The surface that this nanobody covered on its target, a peptidylprolyl isomerase from Campylobacterales, consisted of a hydrophobic patch, loops bearing polar and acidic side chains, and the edge of a strand. CDR1 lay against the strand, while CDR2 and CDR3 spread over the patch and the loops. All structures and binding effects described here were computed, not measured.

The target sequence was: MTRIKKNTLVVLNIILKNDKGDIIVDKEELTYLHGGYNQIFPKLEQKLENKAIGDVFELILTPAEAFGEIDDSLIVKELLENLPKEISIGLELDGENGMIYIVENIEQEYAILNANHELAGITLLASGEILEVKHLSDKVVKELLKEEKH

The starting binder, numbered sequentially rather than by an antibody scheme, was: DVQLVESGGGLVQPGGSLRLSCAASGRPVSTLTTGWFRQAPGKAREFVVAITWNGGTLDAVSLEGRFTISRDNAKNTVYLQINSLRPEDTAVYYCASFRFGLGRNPYREDDYDYWGQGTLVTVSS

In silico complex, binder last:
């Protein structure tokens, strides 16, 4: 039985939900090279070590283990009088610092603008199944890391 | 929506060191995977090193750890430190990035959405 180790090519499906149960990623198929190549969340990679085809997984990822903590310096309150007249939640705006901000909320006199990753600060519930597992030689891994598309 | 501008290239002697900069705009570098690629004359473009959105680093094994990537979020800039320069390091160096997405391969140039125009490093022989 082939098990996930360093230099194993792994195909899996994954479901990501927030802590309210809303689906963020719905049963997406992923292919990654196992072995510390940073192609998936490190905690997920650790969880998959020694698993085999047909095995299932489930884990909780904190924001730091997933898309990151919220950086408060990337959240800005801006007066509505300084913004385009017709703004809406989800609109992209260019900031003075060259950053792209998303209108997150519109209040009576202000809008909240956010340049964080859209999933920053979110605890993730990850689950899925191992679909394929294939050990690769060091030679094949070198070739894969230079040329192969995924 | 992301723009990358490399700088810091130039002529150096063998054994020297050089630091390249990749200034980003549009999105914070803390939300991007940023990689360095290089293309020597007459050769295909090849992966050098990357820093992922969560701060993990990856490098090409064949470069023997002579290339170090770092990130300064306050300046929205990614750096490539090149040490112990050799004539074979002569190439145009490109900064590239993509937003985090599961299943993206940081070693593959085709997985990168945004590219700088490159900066030339020449190591005298």
């Amino acid at each position: 039985m082939t098990r996930i180790k360093k230099n194993t090519l792994v195909v899996l499906n994954i479901i990501l939900k927030n802590d309210k149960g809303d689906i963020i990623v719905d049963k997406e198929e992923l292919t990654y090279l196992h072995g510390g190549y940073n192609q998936i969340f490190p905690k997920l990679e650790q969880k998959l070590e020694n698993k085999a085809i047909g095995d299932v997984f489930e884990l909780i990822l904190t924001p730091a283990e997933a898309f990151g903590e919220i950086d408060d310096s990337l959240i800005v309150k801006e007066l509505l009088e300084n913004l385009p007249k017709e703004i809406s939640i989800g609109l992209e705006l260019d900031g003075e610092n060259g950053m792209i901000y998303i209108v997150e909320n519109i209040e009576q006199e202000y809008a909240i603008l956010n340049a964080n990753h859209e999933l920053a600060g979110i605890t993730l519930l990850a689950s899925g199944e191992i679909l394929e597992v294939k050990h690769l030689s060091d030679k094949v891994v070198k070739e894969l890391l230079k040329e192969e598309k995924h | 929506d992301v723009q990358l501008v490399e700088s810091g290239g130039g002529l150096v002697q063998p054994g020297g060191s050089l630091r390249l900069s990749c200034a980003a705009s549009g999105r914070p570098v803390s939300t991007l995977t940023t990689g360095w690629f290089r293309q020597a004359p007459g050769k295909a473009r090849e992966f050098v090193v990357a820093i992922t959105w969560n701060g993990g680093t990856l490098d090409a094994v064949s470069l023997e750890g002579r290339f170090t990537i770092s990130r300064d979020n306050a300046k929205n800039t990614v750096y490539l430190q090149i040490n112990s320069l050799r004539p074979e390091d002569t190439a145009v160096y490109y900064c590239a990035s993509f937003r985090f997405g599961l299943g993206r391969n940081p070693y593959r140039e085709d997985d990168y959405d945004y590219w700088g125009q490159g900066t030339l490093v020449t190591v005298s022989s």

When tyrosine in place of Leu102 and histidine in place of Tyr107 went into CDR3, predicted affinity fell. Leu102 had rested on the target's Leu30 and Phe41, and Tyr107 on its Tyr37 and Leu145. The mutant could not be placed reliably, and either mutation may have been responsible.

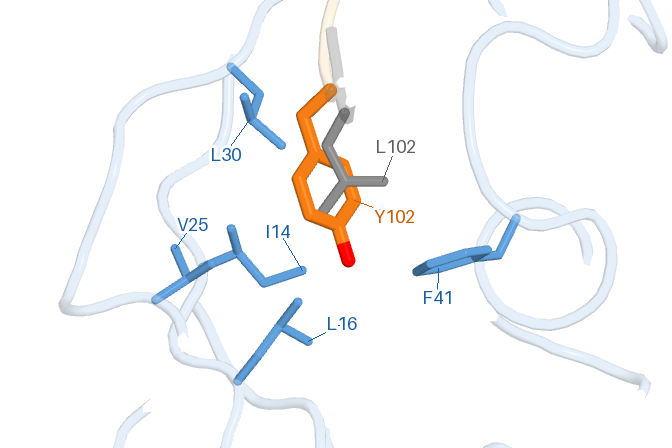
Tyrosine (orange) in place of Leu102 (gray), with the target's Leu16, Leu30 and Phe41 (blue). Only one of the repeated predictions is pictured each time, with dashes for its possible hydrogen bonds; the text counts only contacts that most of the models share.

With tyrosine in place of Phe100 in CDR3, modelled affinity stayed about where it was. Both rings lay against the target's Phe41 and Phe67, suggesting that the added hydroxyl was tolerated but offered little. The starting binder remained the running best.

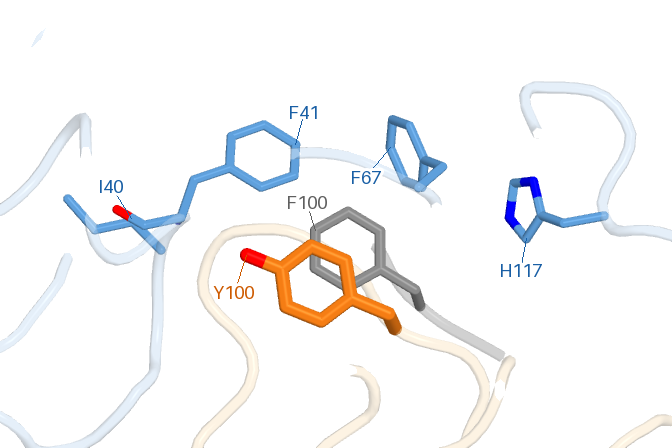
Tyrosine in place of Phe100, with the target's Phe41, Phe67 and His117.

The next mutant carried tyrosine in place of Arg27 in CDR1 and glutamate in place of Asp110 in CDR3. Its predicted hold was far tighter, and it became the running best. Arg27 had formed a salt bridge with the target's Glu92, whereas Tyr27 only grazed its Met99. Asp110 had lacked a steady partner, and Glu110 sat near the like charge of the target's Glu147. Neither local change explained the gain, though new contacts elsewhere may have contributed: the binder's Arg108 paired with that same Glu147, and Leu102 reached the target's Ile40.

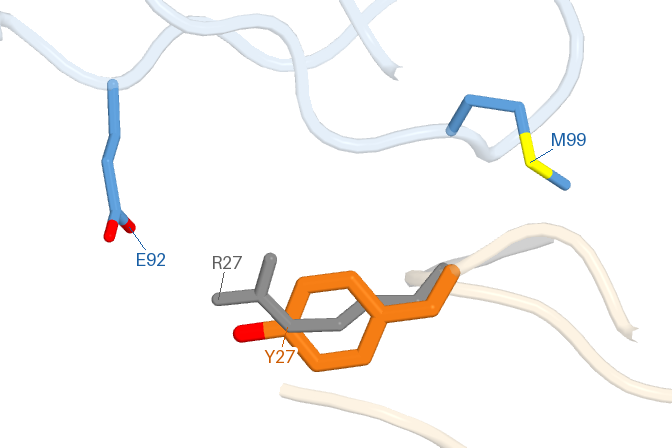
Tyrosine in place of Arg27, with the target's Glu92 and Met99.

Provided serine in place of Thr52 in CDR2 and valine in place of Phe100 were both present, the hold was expected to tighten, and both were carried forward. Ser52 kept threonine's hydrogen bond to the target's Asn38 without the accompanying packing. Val100 still met the target's Phe67 but exchanged its Phe41 for its His117. An aromatic ring thus seemed dispensable here, although neither mutation could be credited alone.

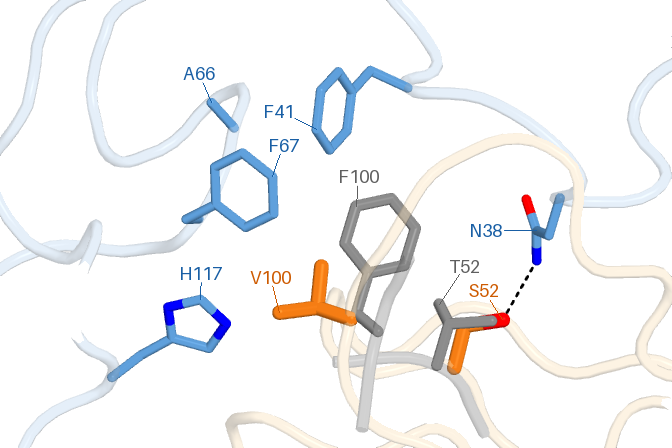
Valine in place of Phe100 and serine in place of Thr52, with the target's Asn38, Phe41, Phe67 and His117.

Glycine in place of Ser52, together with asparagine in place of Leu102, was computed to be a strongly affinity-reducing change. No dependable model of the complex emerged. Glycine removed the hydroxyl that had bonded to the target's Asn38, and asparagine put a small polar amide where leucine had touched the target's Leu30, Ile40 and Phe41. Either loss could have mattered.

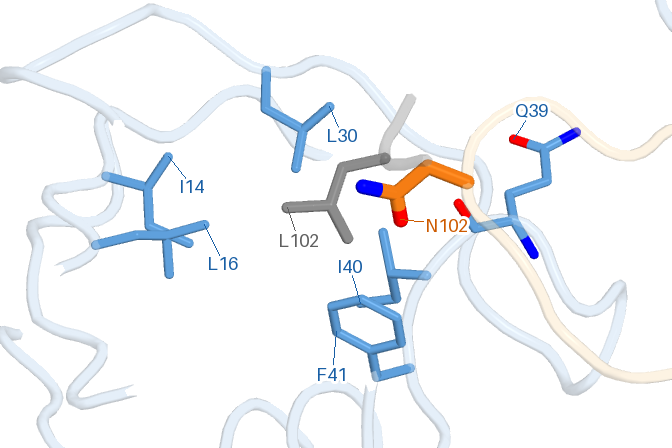
Asparagine in place of Leu102, with the target's Leu30, Ile40 and Phe41.

When serine in place of Pro28 in CDR1 and aspartate in place of Ser52 were introduced, predicted affinity fell sharply. Pro28 had nestled against the target's Leu74 and Met99, which serine hardly reached, while Asp52 preserved the hydrogen bond to the target's Asn38. Losing proline's nonpolar, rigid ring was a plausible cause, but so was the new charge.

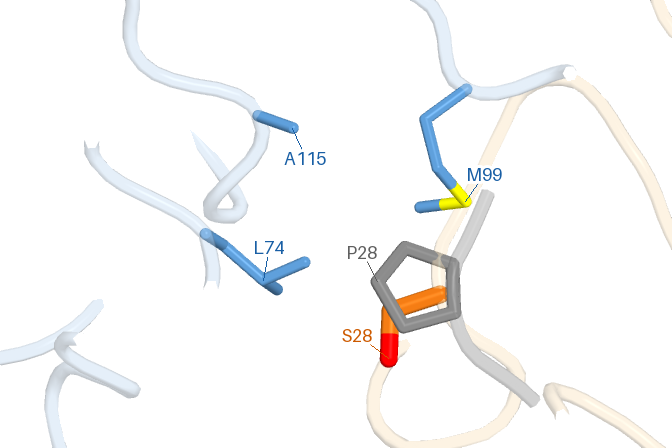
Serine in place of Pro28, with the target's Leu74 and Met99.

With alanine in place of Gly26 in CDR1 and glutamate in place of Arg108 in CDR3, computed affinity was essentially unchanged, and neither was kept. Ala26 retained the backbone hydrogen bonds to the target's Gly98 and Ile100 and added packing against the latter. Arg108 had no steady partner in the running best, whereas Glu108 formed a salt bridge with the target's Lys146. Losses elsewhere, including a hydrogen bond from the binder's Asp1 to the target's Asp94, may have offset these gains.

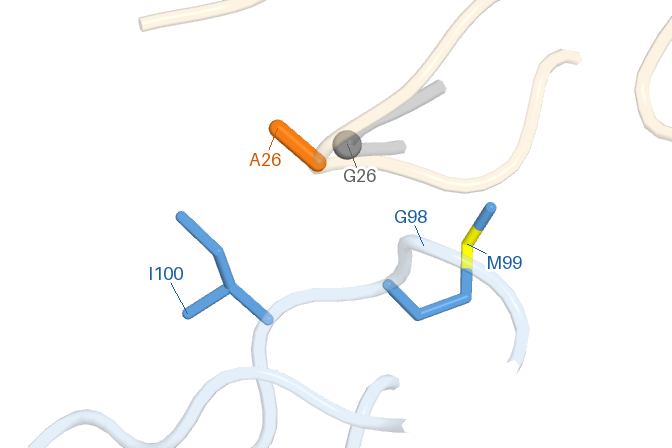
Alanine in place of Gly26, with the target's Gly98, Met99 and Ile100.

Another mutant combined asparagine in place of Tyr27 with phenylalanine in place of Tyr107. Its modelled hold was far looser, and its position on the target was uncertain. Tyr27 had only brushed the target's Met99, while Tyr107 had leaned on its Tyr37 and Leu145. Since phenylalanine kept the ring and lacked only the hydroxyl, these contacts did not readily explain so large a drop.

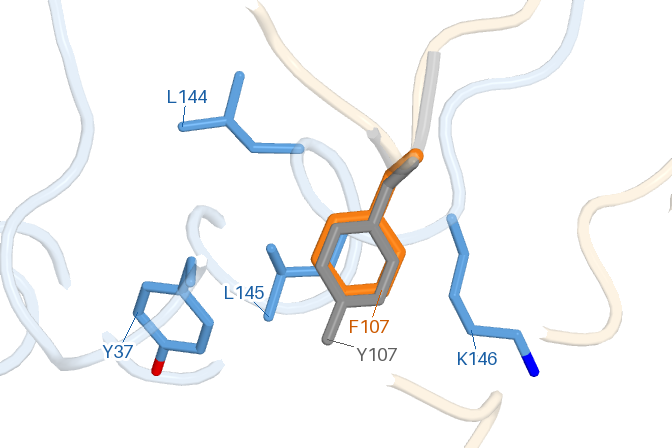
Phenylalanine in place of Tyr107, overlaid on the earlier design's pose, with the target's Tyr37 and Leu145.

Given tyrosine in place of Gly103 in CDR3, the hold was predicted to tighten, and this mutant became the running best. Glycine had offered a backbone hydrogen bond to the target's Gln39. Tyrosine instead spread against the target's Tyr32, Gln39 and Ile40, while the neighbouring binder residue, Arg104, took over the backbone bond. The loop probably profited from burying more surface without giving up that polar link.

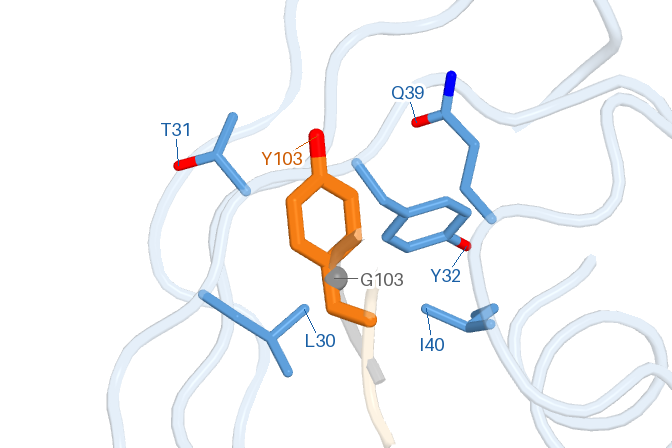
Tyrosine in place of Gly103, with the target's Tyr32, Gln39 and Ile40.

Histidine in place of Leu102 was modelled as an affinity-enhancing change and was also carried forward. Leucine had by then been touching the target's Ile14, Leu30 and Phe41. Histidine met the target's Leu16, Val25 and Phe41 and made a hydrogen bond to its Glu28. A flat ring with polar nitrogens apparently suited a hydrophobic site bordered by an acid. The earlier tyrosine and asparagine may have fitted less well, but each had come with a second mutation.

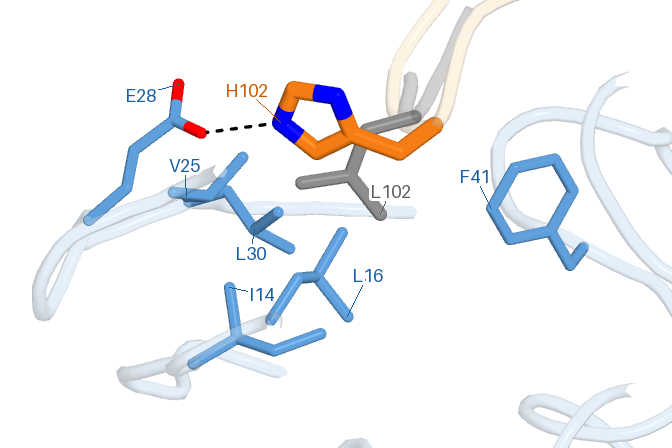
Histidine in place of Leu102, with the target's Leu16, Val25, Glu28 and Phe41.

When tyrosine was put in place of Arg99 in CDR3, predicted affinity dropped steeply. Arginine had lain against the target's His117 and formed a salt bridge with its Glu118. The mutant gave no trustworthy structure, but a neutral ring could not supply that charge pairing, which was the likely loss.

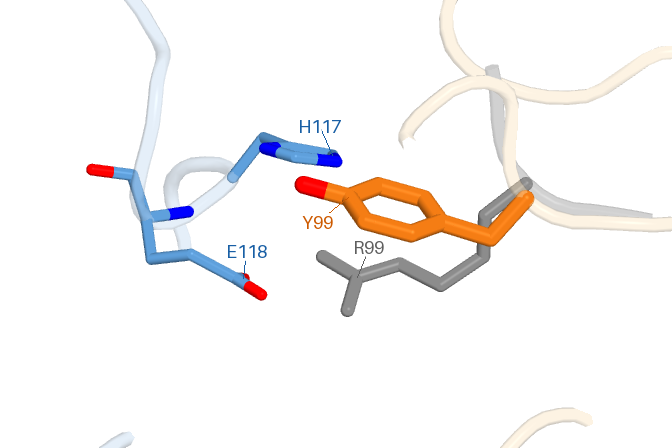
Tyrosine in place of Arg99, overlaid on the earlier design's pose, with the target's His117 and Glu118.

With serine in place of Pro106 in CDR3, computed affinity fell a long way, and the binding arrangement was left unresolved. Proline had sat against the target's Asn38 and Gln39. Because its ring also restricts the backbone, serine may have cost both packing and loop shape.

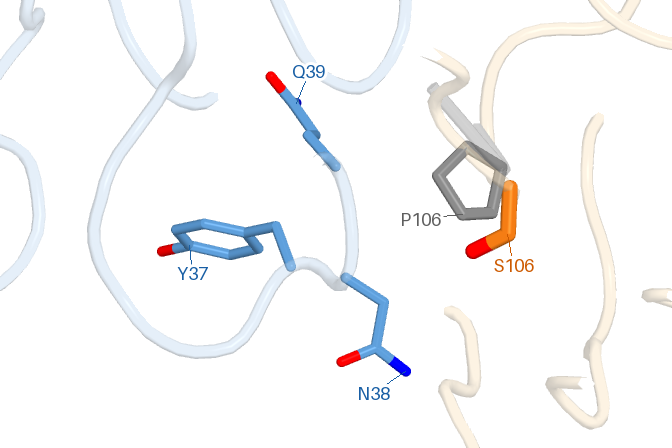
Serine in place of Pro106, overlaid on the earlier design's pose, with the target's Tyr37, Asn38 and Gln39.

The next mutations were glutamate in place of Gly56 in CDR2 and leucine in place of Tyr107. The predicted hold was much looser. Gly56 had skimmed the target's Asn38 and Tyr107 had engaged its Tyr37 and Leu145, but neither replacement found a lasting partner. The binder shifted, and its Ser52 and Leu58 both lost contact with the target's Asn38. Crowding in CDR2 or the missing aromatic ring could have caused the move.

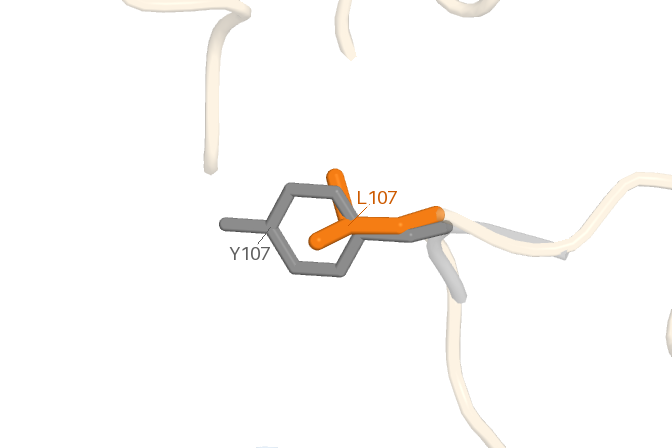
Leucine in place of Tyr107, with the old binder overlaid on the new pose and no target residue near enough to draw.

Once histidine stood in place of Arg99, the hold was expected to loosen greatly. Arginine had rested on the target's His117 and paired with its Glu118, but the mutant's placement was too doubtful to show what histidine touched. Histidine is shorter and mostly uncharged at neutral pH, so, like tyrosine before it, it probably could not replace the salt bridge.

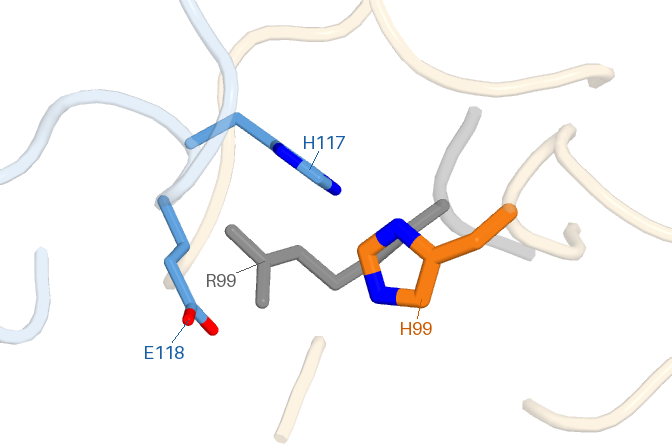
Histidine in place of Arg99, with the target's His117 and Glu118.

Tyrosine in place of Glu110 was predicted to be a strongly affinity-reducing change. Glutamate had made only glancing contact with the target's Glu148, and tyrosine made no consistent contact. The binder's Asp1 lost its hydrogen bond to the target's Asp94, but packing was gained elsewhere, so the contacts left this result unexplained.

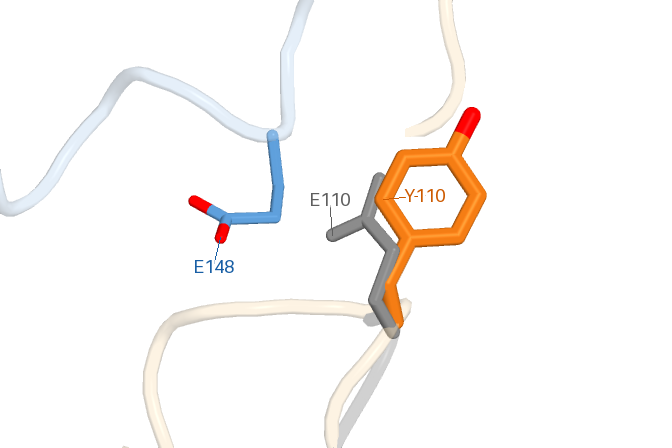
Tyrosine in place of Glu110, with the target's Glu148.

The best design overall was the mutant that introduced histidine at position 102. It differed from the starting binder by Tyr27, Ser52, Val100, His102, Tyr103 and Glu110, and it was predicted to bind far better, through a confidently modelled interface.

Its sequence was: DVQLVESGGGLVQPGGSLRLSCAASGYPVSTLTTGWFRQAPGKAREFVVAISWNGGTLDAVSLEGRFTISRDNAKNTVYLQINSLRPEDTAVYYCASFRVGHYRNPYREEDYDYWGQGTLVTVSS

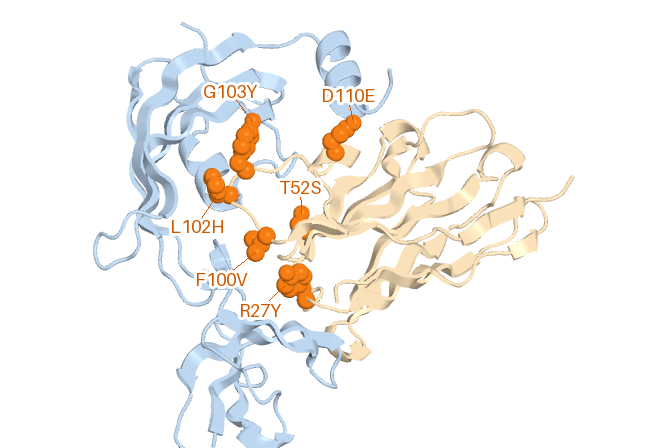
The whole final complex, with the target in pale blue, the binder in pale orange and the side chains that differ from the start as orange spheres.

Against this target, the predictions favored an interface carried mainly by the binder's CDR3. Single mutations gave the clearest evidence: a long, positively charged side chain at position 99 for the target's Glu118, histidine at 102 for the hydrophobic site beside its Glu28, tyrosine at 103 to cover the surface near its Leu30, and proline at 106 against its Asn38 and Gln39. Position 100 accepted valine or an aromatic ring against the target's Phe67. Less certainly, because the mutations came in pairs, the models favored tyrosine at 107 against the target's Tyr37 and Leu145, a small hydroxyl side chain at 52 for its Asn38, and proline at 28 against its Met99, beside the backbone bonds from position 26 to the strand edge. Tyr27 and Glu110 were favored together, for reasons their contacts did not reveal. The predictions argued against trading Arg99 for a neutral ring, putting serine in place of either interface proline, replacing Tyr107, or placing tyrosine at 110.